Researcher: The target is a cyclophilin-like domain-containing protein from Anaeromassilibacillus sp. An172, and the design is a 68-residue minibinder.

Target: MTDIKVTVNGSVFNAKIYNDSPCAQQLLSKFPLTVTMSELNGNEKYYRFSESFQSNPENVGSINTGDIMLYQSDYLVLFYESHNTSYTYTRIGYITDTTGLKEAVGTGNPTVTFEIE

Starting design: VTITKLKDGDYRYRFRVTVDGRVYEFESYQDNPNLTDEELNEIFEYYASREGIDSSIEIEYERKYEDE

In silico complex, binder last:
Amino acid sequence: MTDIKVTVNGSVFNAKIYNDSPCAQQLLSKFPLTVTMSELNGNEKYYRFSESFQSNPENVGSINTGDIMLYQSDYLVLFYESHNTSYTYTRIGYITDTTGLKEAVGTGNPTVTFEIE
Amino acid sequence: VTITKLKDGDYRYRFRVTVDGRVYEFESYQDNPNLTDEELNEIFEYYASREGIDSSIEIEYERKYEDE
């Protein structure tokens, strides 16, 4: 696991990245990464890269608040609400303490910085 | 799409899209009330890919603005 810092609109969260996958290694090579994320249905923020990653989609079954995943080959997704899913994702990592995450992402388009600690 | 101005100064976009006679509804929270049709389509593409909907169809968006 690689320790990273996720800063959401100025609020800092500690997270871990599964660093043994090609997809996660590709993503880590782009850090420090600052993006403005979009929103769907009040449970996730997402950002579409202009390039594709070497993804390994799997049936994850359920999503936890703070999960970080890649959808298809080019969407970085930060979940801030737990739910069950039938969709496939490549697991990237997760925020370790999600206290205050939903409030930090807010209802707008948050600015999120991902960086290796 | 209905754009509602929220009390916190952000906006809720409520989509209602008809594809092959089926109606799909979903929401997106944004900080810009004036997203272009291209930007609206990017949100629809994300939603549509998850639902198995063909997002290659051109959508013309009618906008309705409301205050919460």
């Amino acid at each position: 696991m690689t320790d990273i810092k996720v800063t959401v609109n100025g609020s800092v969260f500690n997270a871990k990245i599964y660093n043994d996958s090609p997809c996660a290694q590709q993503l880590l090579s782009k850090f420090p990464l600052t993006v403005t994320m979009s929103e769907l249905n009040g449970n996730e923020k997402y950002y579409r890269f202009s390039e594709s990653f070497q993804s390994n989609p799997e049936n994850v079954g359920s999503i936890n608040t703070g999960d970080i995943m890649l959808y298809q080959s080019d969407y970085l997704v930060l979940f801030y609400e737990s739910h069950n899913t039938s969709y496939t994702y490549t697991r990237i990592g997760y925020i370790t303490d999600t206290t205050g995450l939903k409030e930090a992402v807010g209802t707008g388009n948050p600015t999120v910085t991902f960086e290796i600690e | 799409v209905t754009i509602t101005k929220l009390k916190d100064g952000d906006y809720r976009y409520r989509f209602r899209v008809t594809v092959d006679g089926r109606v799909y509804e979903f929401e997106s929270y944004q900080d810009n009330p004036n997203l272009t049709d291209e930007e609206l389509n990017e949100i629809f593409e994300y939603y549509a890919s998850r639902e198995g909907i063909d997002s290659s169809i051109e959508i013309e968006y009618e906008r309705k603005y409301e205050d919460e």

How does it sit?

Modeller: All structures and binding outcomes here are computed, not measured. The binder's third strand runs along target S38 to N41, with a backbone hydrogen bond between binder E27 and target N41. Binder D8, D10 and D31 reach the target's T107–N109 loop. The binder's helix covers target L40, E44 and several tyrosines.

Researcher: Binder D31, in a loop, packs against target N109 and hydrogen-bonds to it through its backbone. What does D31S do?

Modeller: The mutant is predicted to bind much more tightly and becomes the best design so far. Serine keeps those contacts and adds a hydrogen bond to N109's backbone. A small hydroxyl, able to donate a hydrogen bond, probably suits this spot better than a carboxylate.

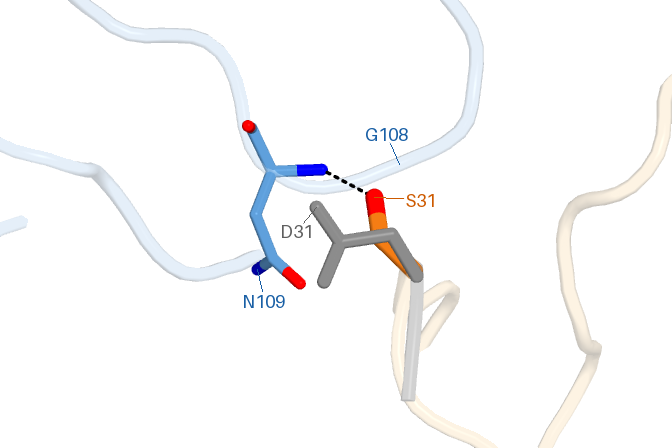
D31S beside target G108 and N109, with the old side chain gray, the new one orange and target residues blue. Dashes in these pictures mark polar contacts in a single prediction; a bond that most other predictions lack is treated as absent in the text.

Researcher: Next is S49G/R50M, in the helix. Both residues hydrogen-bond to target Y71. R50 also packs on target Y71 and Y87, hydrogen-bonds to Y89 and forms a salt bridge with E44.

Modeller: Computed binding goes up, and both substitutions are kept. G49 only grazes the target. M50 gives up the salt bridge but nestles against target L40, Y71 and Y87, while binder Y46 gains a backbone hydrogen bond to Y71. Methionine plausibly suits this hydrophobic patch, though either substitution could be responsible.

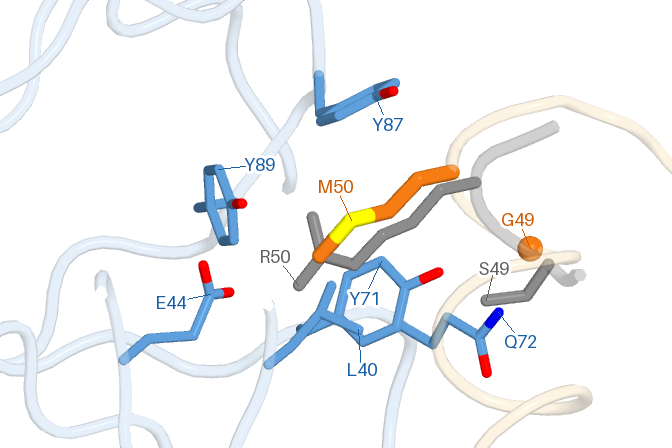
S49G/R50M with target L40, E44, Y71, Q72, Y87 and Y89.

Researcher: Binder S28, in the third strand, hydrogen-bonds to target E39's backbone. What about S28D?

Modeller: It is predicted to diminish binding sharply. The pose shifts, leaving D28 brushing target Y87 and T88, and binder D8 and D10 lose contacts with the T107 loop. Aspartate probably cannot replace the hydroxyl as a donor.

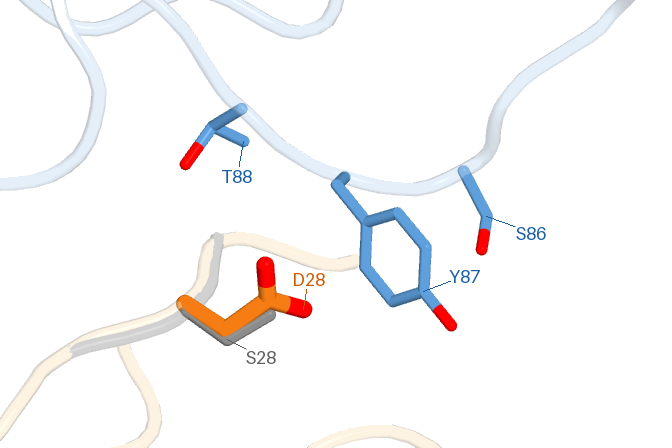
S28D near target S86, Y87 and T88, with the old binder laid onto the new pose.

Researcher: And Q30S/M50R? Third-strand Q30 hydrogen-bonds to target S38 and N109, and M50 rests on target L40, Y71 and Y87.

Modeller: Computed binding goes far down, with no reliable pose. Earlier designs accommodate R50, so I suspect serine is too short to bridge S38 and N109, but its effect isn't isolated.

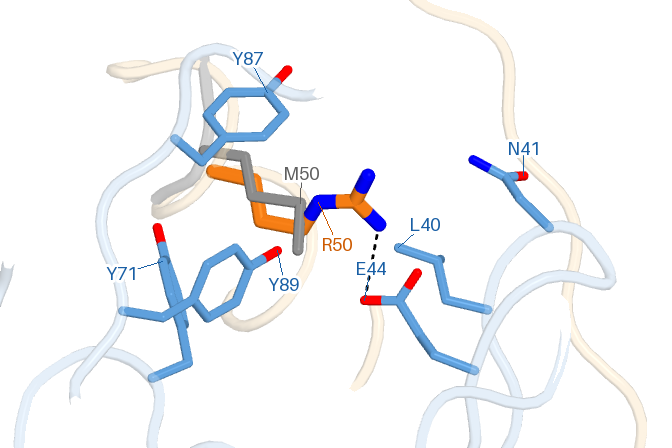
M50R with target L40, E44, Y71, Y87 and Y89.

Researcher: Binder F26, also in the third strand, just skims target L40 and N41. How does F26Y fare?

Modeller: Predicted binding is about the same, so F26 stays. Tyrosine skims the same residues, and its hydroxyl apparently finds no partner on the target.

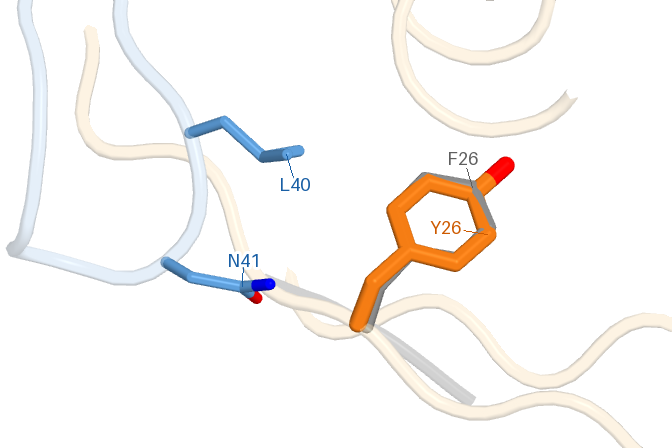
F26Y beside target L40 and N41.

Researcher: Binder D8, in a loop, hydrogen-bonds to target T107. What happens with D8E?

Modeller: This mutant is predicted to bind much more weakly. E8 makes no lasting target contact, and binder D10 loses its hold on target G108, though it gains a hydrogen bond to T107. The extra methylene may carry the carboxylate out of position.

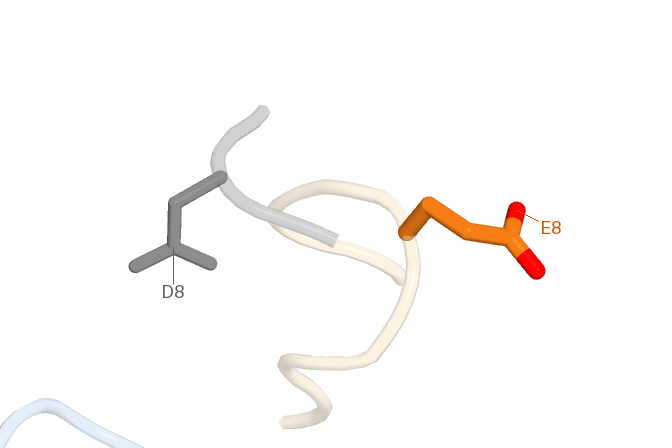
D8E, with the old binder laid onto the new pose and no target residue close enough to draw.

Researcher: What about S28K, replacing the serine that bonds to target E39's backbone?

Modeller: Computed binding goes down steeply, and no convincing pose emerges. With both charges faring poorly, the likely need is a small hydroxyl that fits against the target's strand.

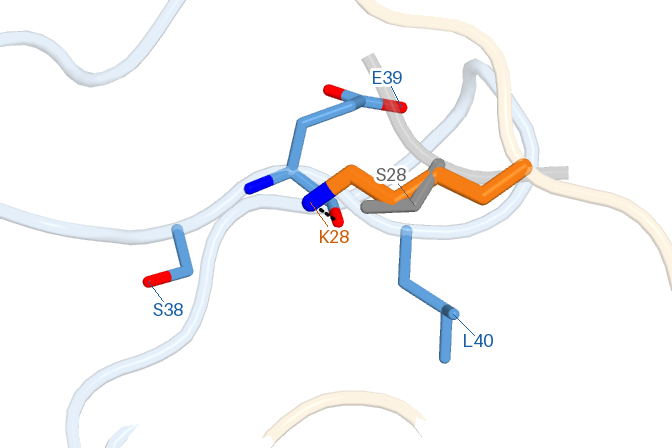
S28K with target S38, E39 and L40.

Researcher: Binder L6, in the first strand, makes only glancing contact with target T107. And L6I?

Modeller: It is predicted to diminish binding greatly. I6 has no persistent contact, binder D8 and Y29 lose theirs with T107, and D10 stops packing on target G108. Branching nearer the backbone may disturb these neighbours, but L6's own slight contact doesn't explain so large an effect.

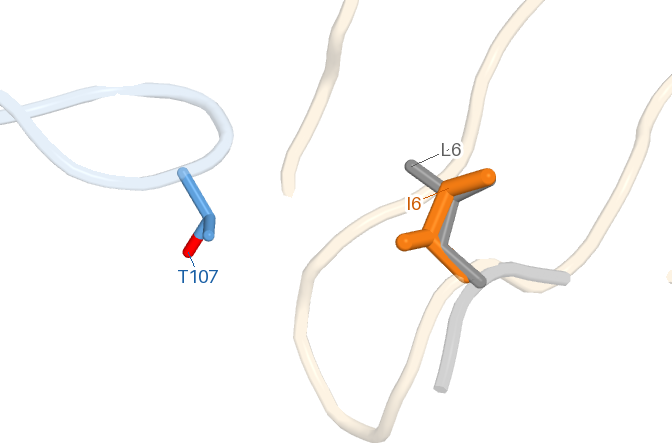
L6I beside target T107.

Researcher: L6E/Y47W changes that leucine near target T107 along with helix residue Y47, which packs on target L40.

Modeller: The pair is predicted to bind far more weakly. E6 has no steady contact, and W47 hardly reaches L40. Binder D8 loses its bond to T107, and Y29 stops packing on target E39 and G42. Either the new charge or the larger ring could be unsettling the fit.

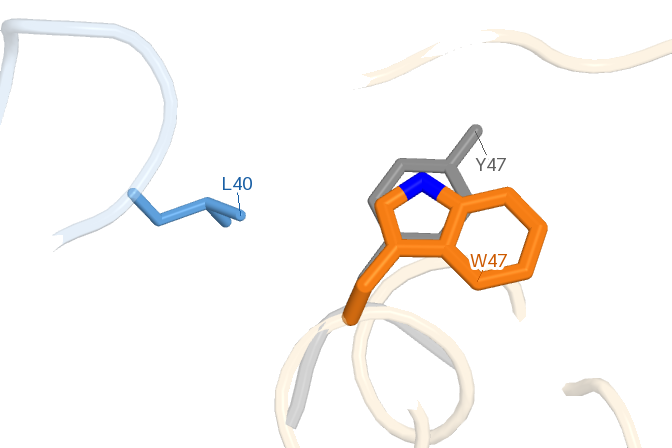
Y47W beside target L40.

Researcher: Now S31D/Y46L. Binder S31 hydrogen-bonds to target N109. Binder Y46, in the helix, packs against the target's L40, E44, Y46, Y71 and Y75, and hydrogen-bonds to E44 and Y71.

Modeller: Computed binding goes down heavily, without a dependable pose. The first substitution reverses an earlier gain, and leucine lacks tyrosine's broad ring and hydroxyl. Both probably contribute, in unknown shares.

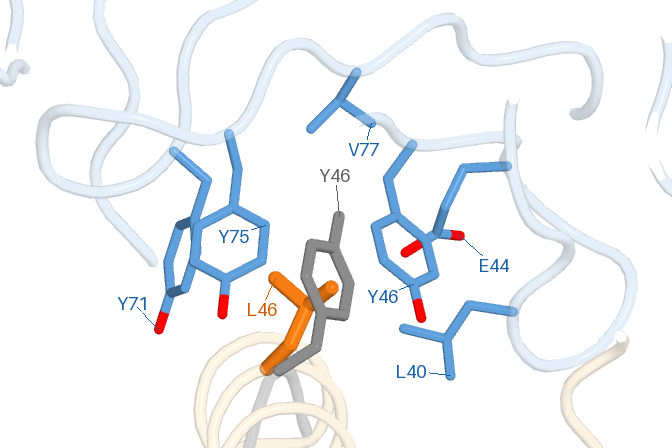
Binder Y46L among the target's L40, E44, Y46, Y71, Y75 and V77.

Researcher: What does D8T do to the aspartate's hydrogen bond with target T107?

Modeller: D8T is predicted to boost binding, giving a new best design so far. Threonine retains the bond, and binder D10 gains one to T107 too. Set beside D8E, this suggests a short polar side chain fits best, and removing a charge near D10 may also help.

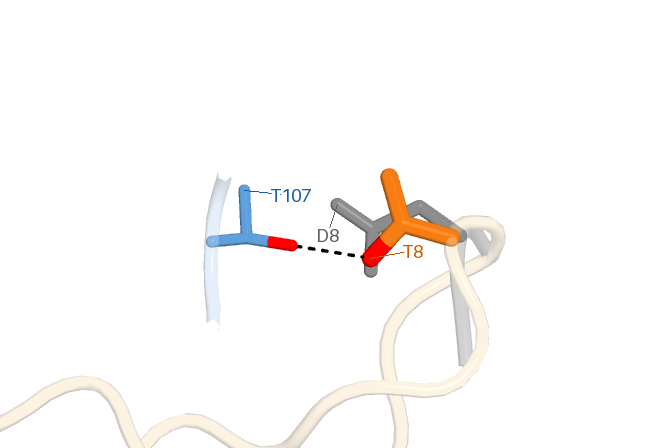
D8T beside target T107.

Researcher: Binder Q30 still bridges target S38 and N109. How about Q30H?

Modeller: The mutant is predicted to bind much more weakly. Histidine bonds to and packs on N109 but misses S38, and binder S31 no longer packs on N109. Glutamine's flexible amide seems able to reach both partners where a rigid ring cannot.

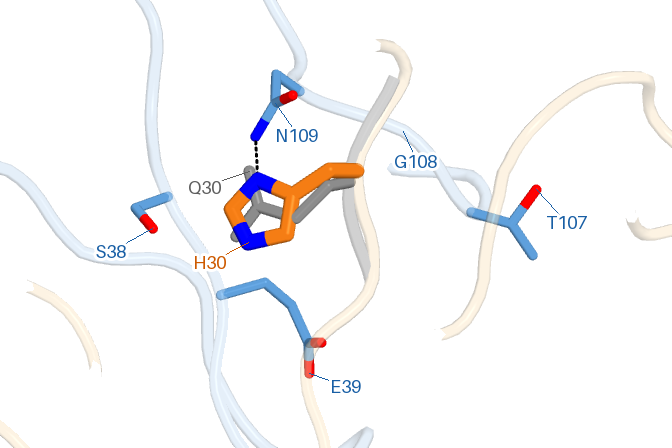
Q30H with target S38, E39, T107, G108 and N109.

Researcher: Next, D10E/M50R. D10, in the binder's second strand, packs on and hydrogen-bonds to target T107 and G108. M50 lies against target L40, Y71 and Y87.

Modeller: Computed binding goes down. E10 keeps its contacts except the bond to G108's backbone, perhaps being too long. R50 packs much as methionine does and restores the salt bridge to target E44, but binder Y46 loses its backbone bond to Y71. Neither substitution can be singled out.

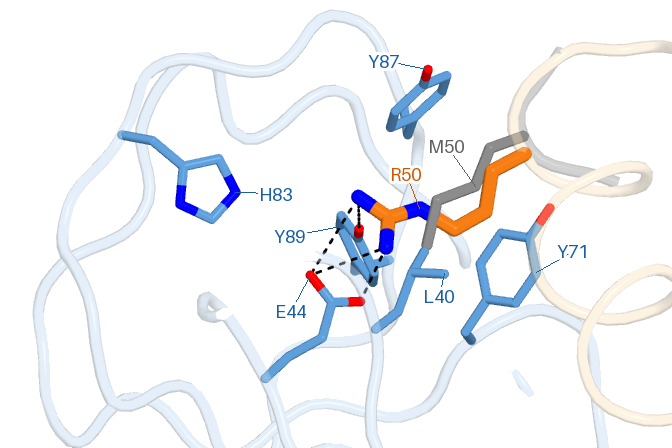
M50R with target L40, E44, Y71, H83, Y87 and Y89.

Researcher: And T8Y/G49E? Binder T8 hydrogen-bonds to target T107, while G49 lightly touches target Y71, Q72 and Y87.

Modeller: Together they are predicted to diminish binding greatly. Y8 finds no stable contact. E49 makes a backbone hydrogen bond to Y71, but binder Y46 loses both its bond and its packing there. Added bulk at either position could be the cause.

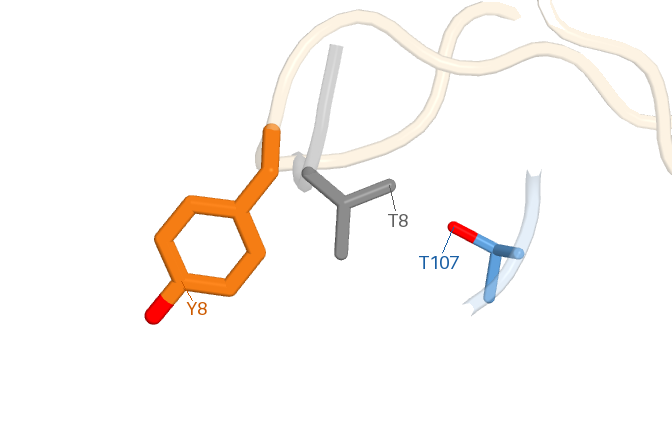
T8Y beside target T107.

Researcher: D10R/S28A replaces the aspartate holding target T107 and G108 and the serine bonded to target E39's backbone.

Modeller: Computed binding goes far down, and the pose is uncertain. Alanine removes the hydroxyl, while arginine puts a long, positive side chain where a short acid sat. Either might be enough.

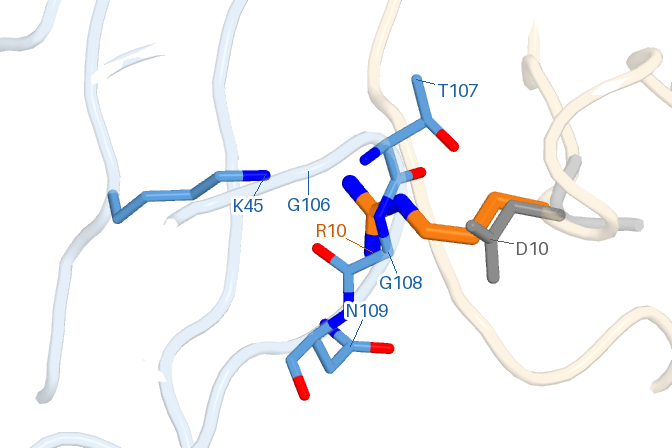
D10R near target K45 and G106 to N109, with the mutant laid onto the earlier design's pose.

Researcher: Binder E27 hydrogen-bonds to target N41 through its backbone. What about E27Q?

Modeller: Predicted binding is essentially unchanged, so E27 stays. Glutamine preserves those bonds and adds packing on N41, while binder Y29 stops packing on target T107. A backbone interaction probably depends little on this side chain's charge.

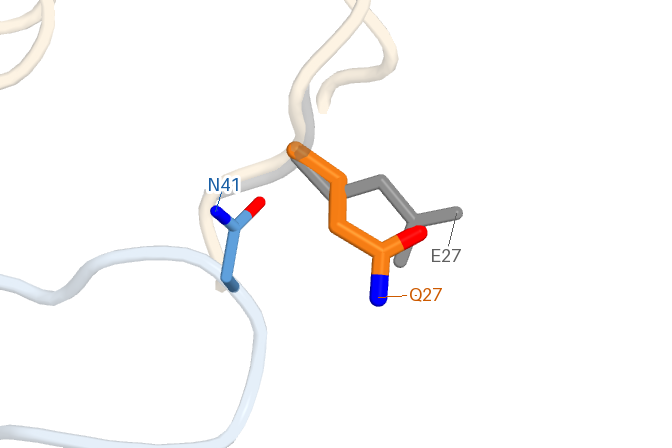
E27Q beside target N41.

Researcher: How does Q30D/M50R do? Q30 links target S38 and N109, and M50 covers target L40, Y71 and Y87.

Modeller: It is predicted to bind far more weakly. R50 again forms the salt bridge with target E44, but D30 bonds only to N109. Binder Y29 and S31 lose hydrogen bonds to target E39 and N109 respectively. Losing S38 echoes Q30H, so the shorter residue is a likely contributor, though arginine may share the blame.

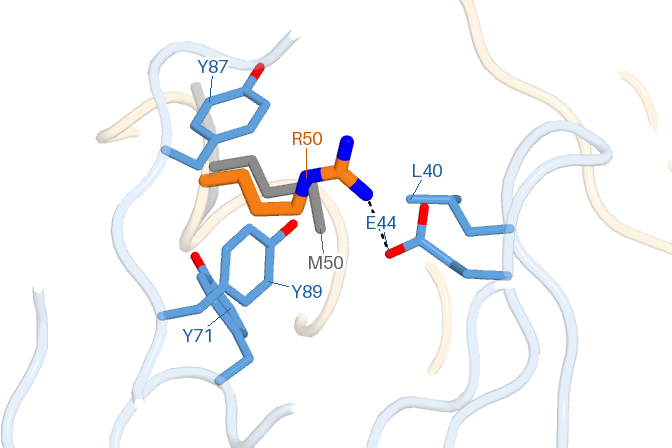
M50R with target L40, E44, Y71, Y87 and Y89.

Researcher: And S31N/E45M? Binder S31 bonds to and packs on target N109, and helix residue E45 forms a salt bridge with target R48.

Modeller: This is predicted to diminish binding. Like aspartate, N31 lacks serine's bond to N109's backbone. M45 merely brushes R48, and binder D10 loses its bond to target G108. Both substitutions remove a polar interaction, so either could matter.

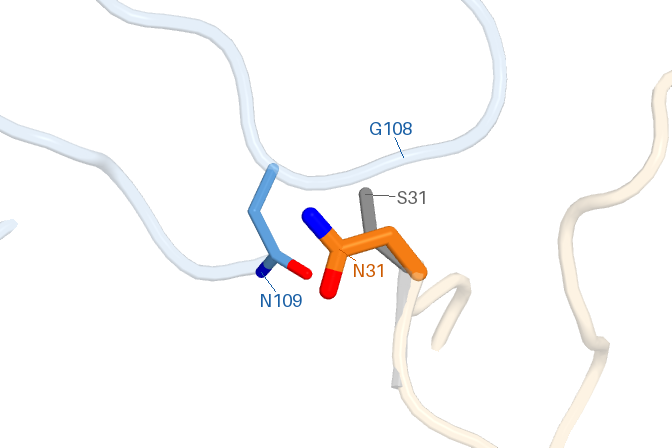
S31N beside target G108 and N109.

Researcher: Which design is best overall?

Modeller: The one carrying D8T/D31S/S49G/R50M. It has a confidently modelled interface and is predicted to bind much more tightly than the start.

Final design: VTITKLKTGDYRYRFRVTVDGRVYEFESYQSNPNLTDEELNEIFEYYAGMEGIDSSIEIEYERKYEDE

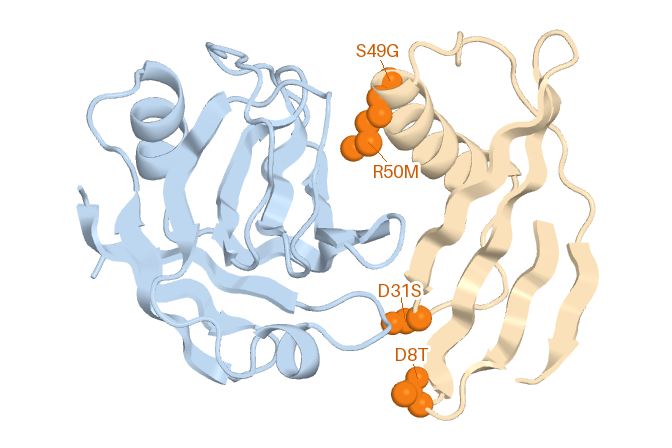
The whole final complex, with the target pale blue, the binder pale orange and side chains that differ from the start as orange spheres.

Researcher: So what does this target want from a binder?

Modeller: The predictions favor a strand lying along target S38 to N41, with serine at binder 28 for E39's backbone and glutamine at 30 to span S38 and N109. For the target's T107–N109 loop they favor short polar side chains: binder T8, D10 and S31, with L6 kept nearby.

On the helix, they favor binder Y46, Y47 and M50 covering the patch around target L40 and Y71, alongside G49 and with E45 facing target R48. That evidence is less direct, since every helix substitution comes paired with another.

Binder positions 26 and 27 tolerate the conservative changes tried. The predictions argue against charge at 28, long side chains at 8, isoleucine at 6, aspartate at 31, and replacements at 30 that give up target S38.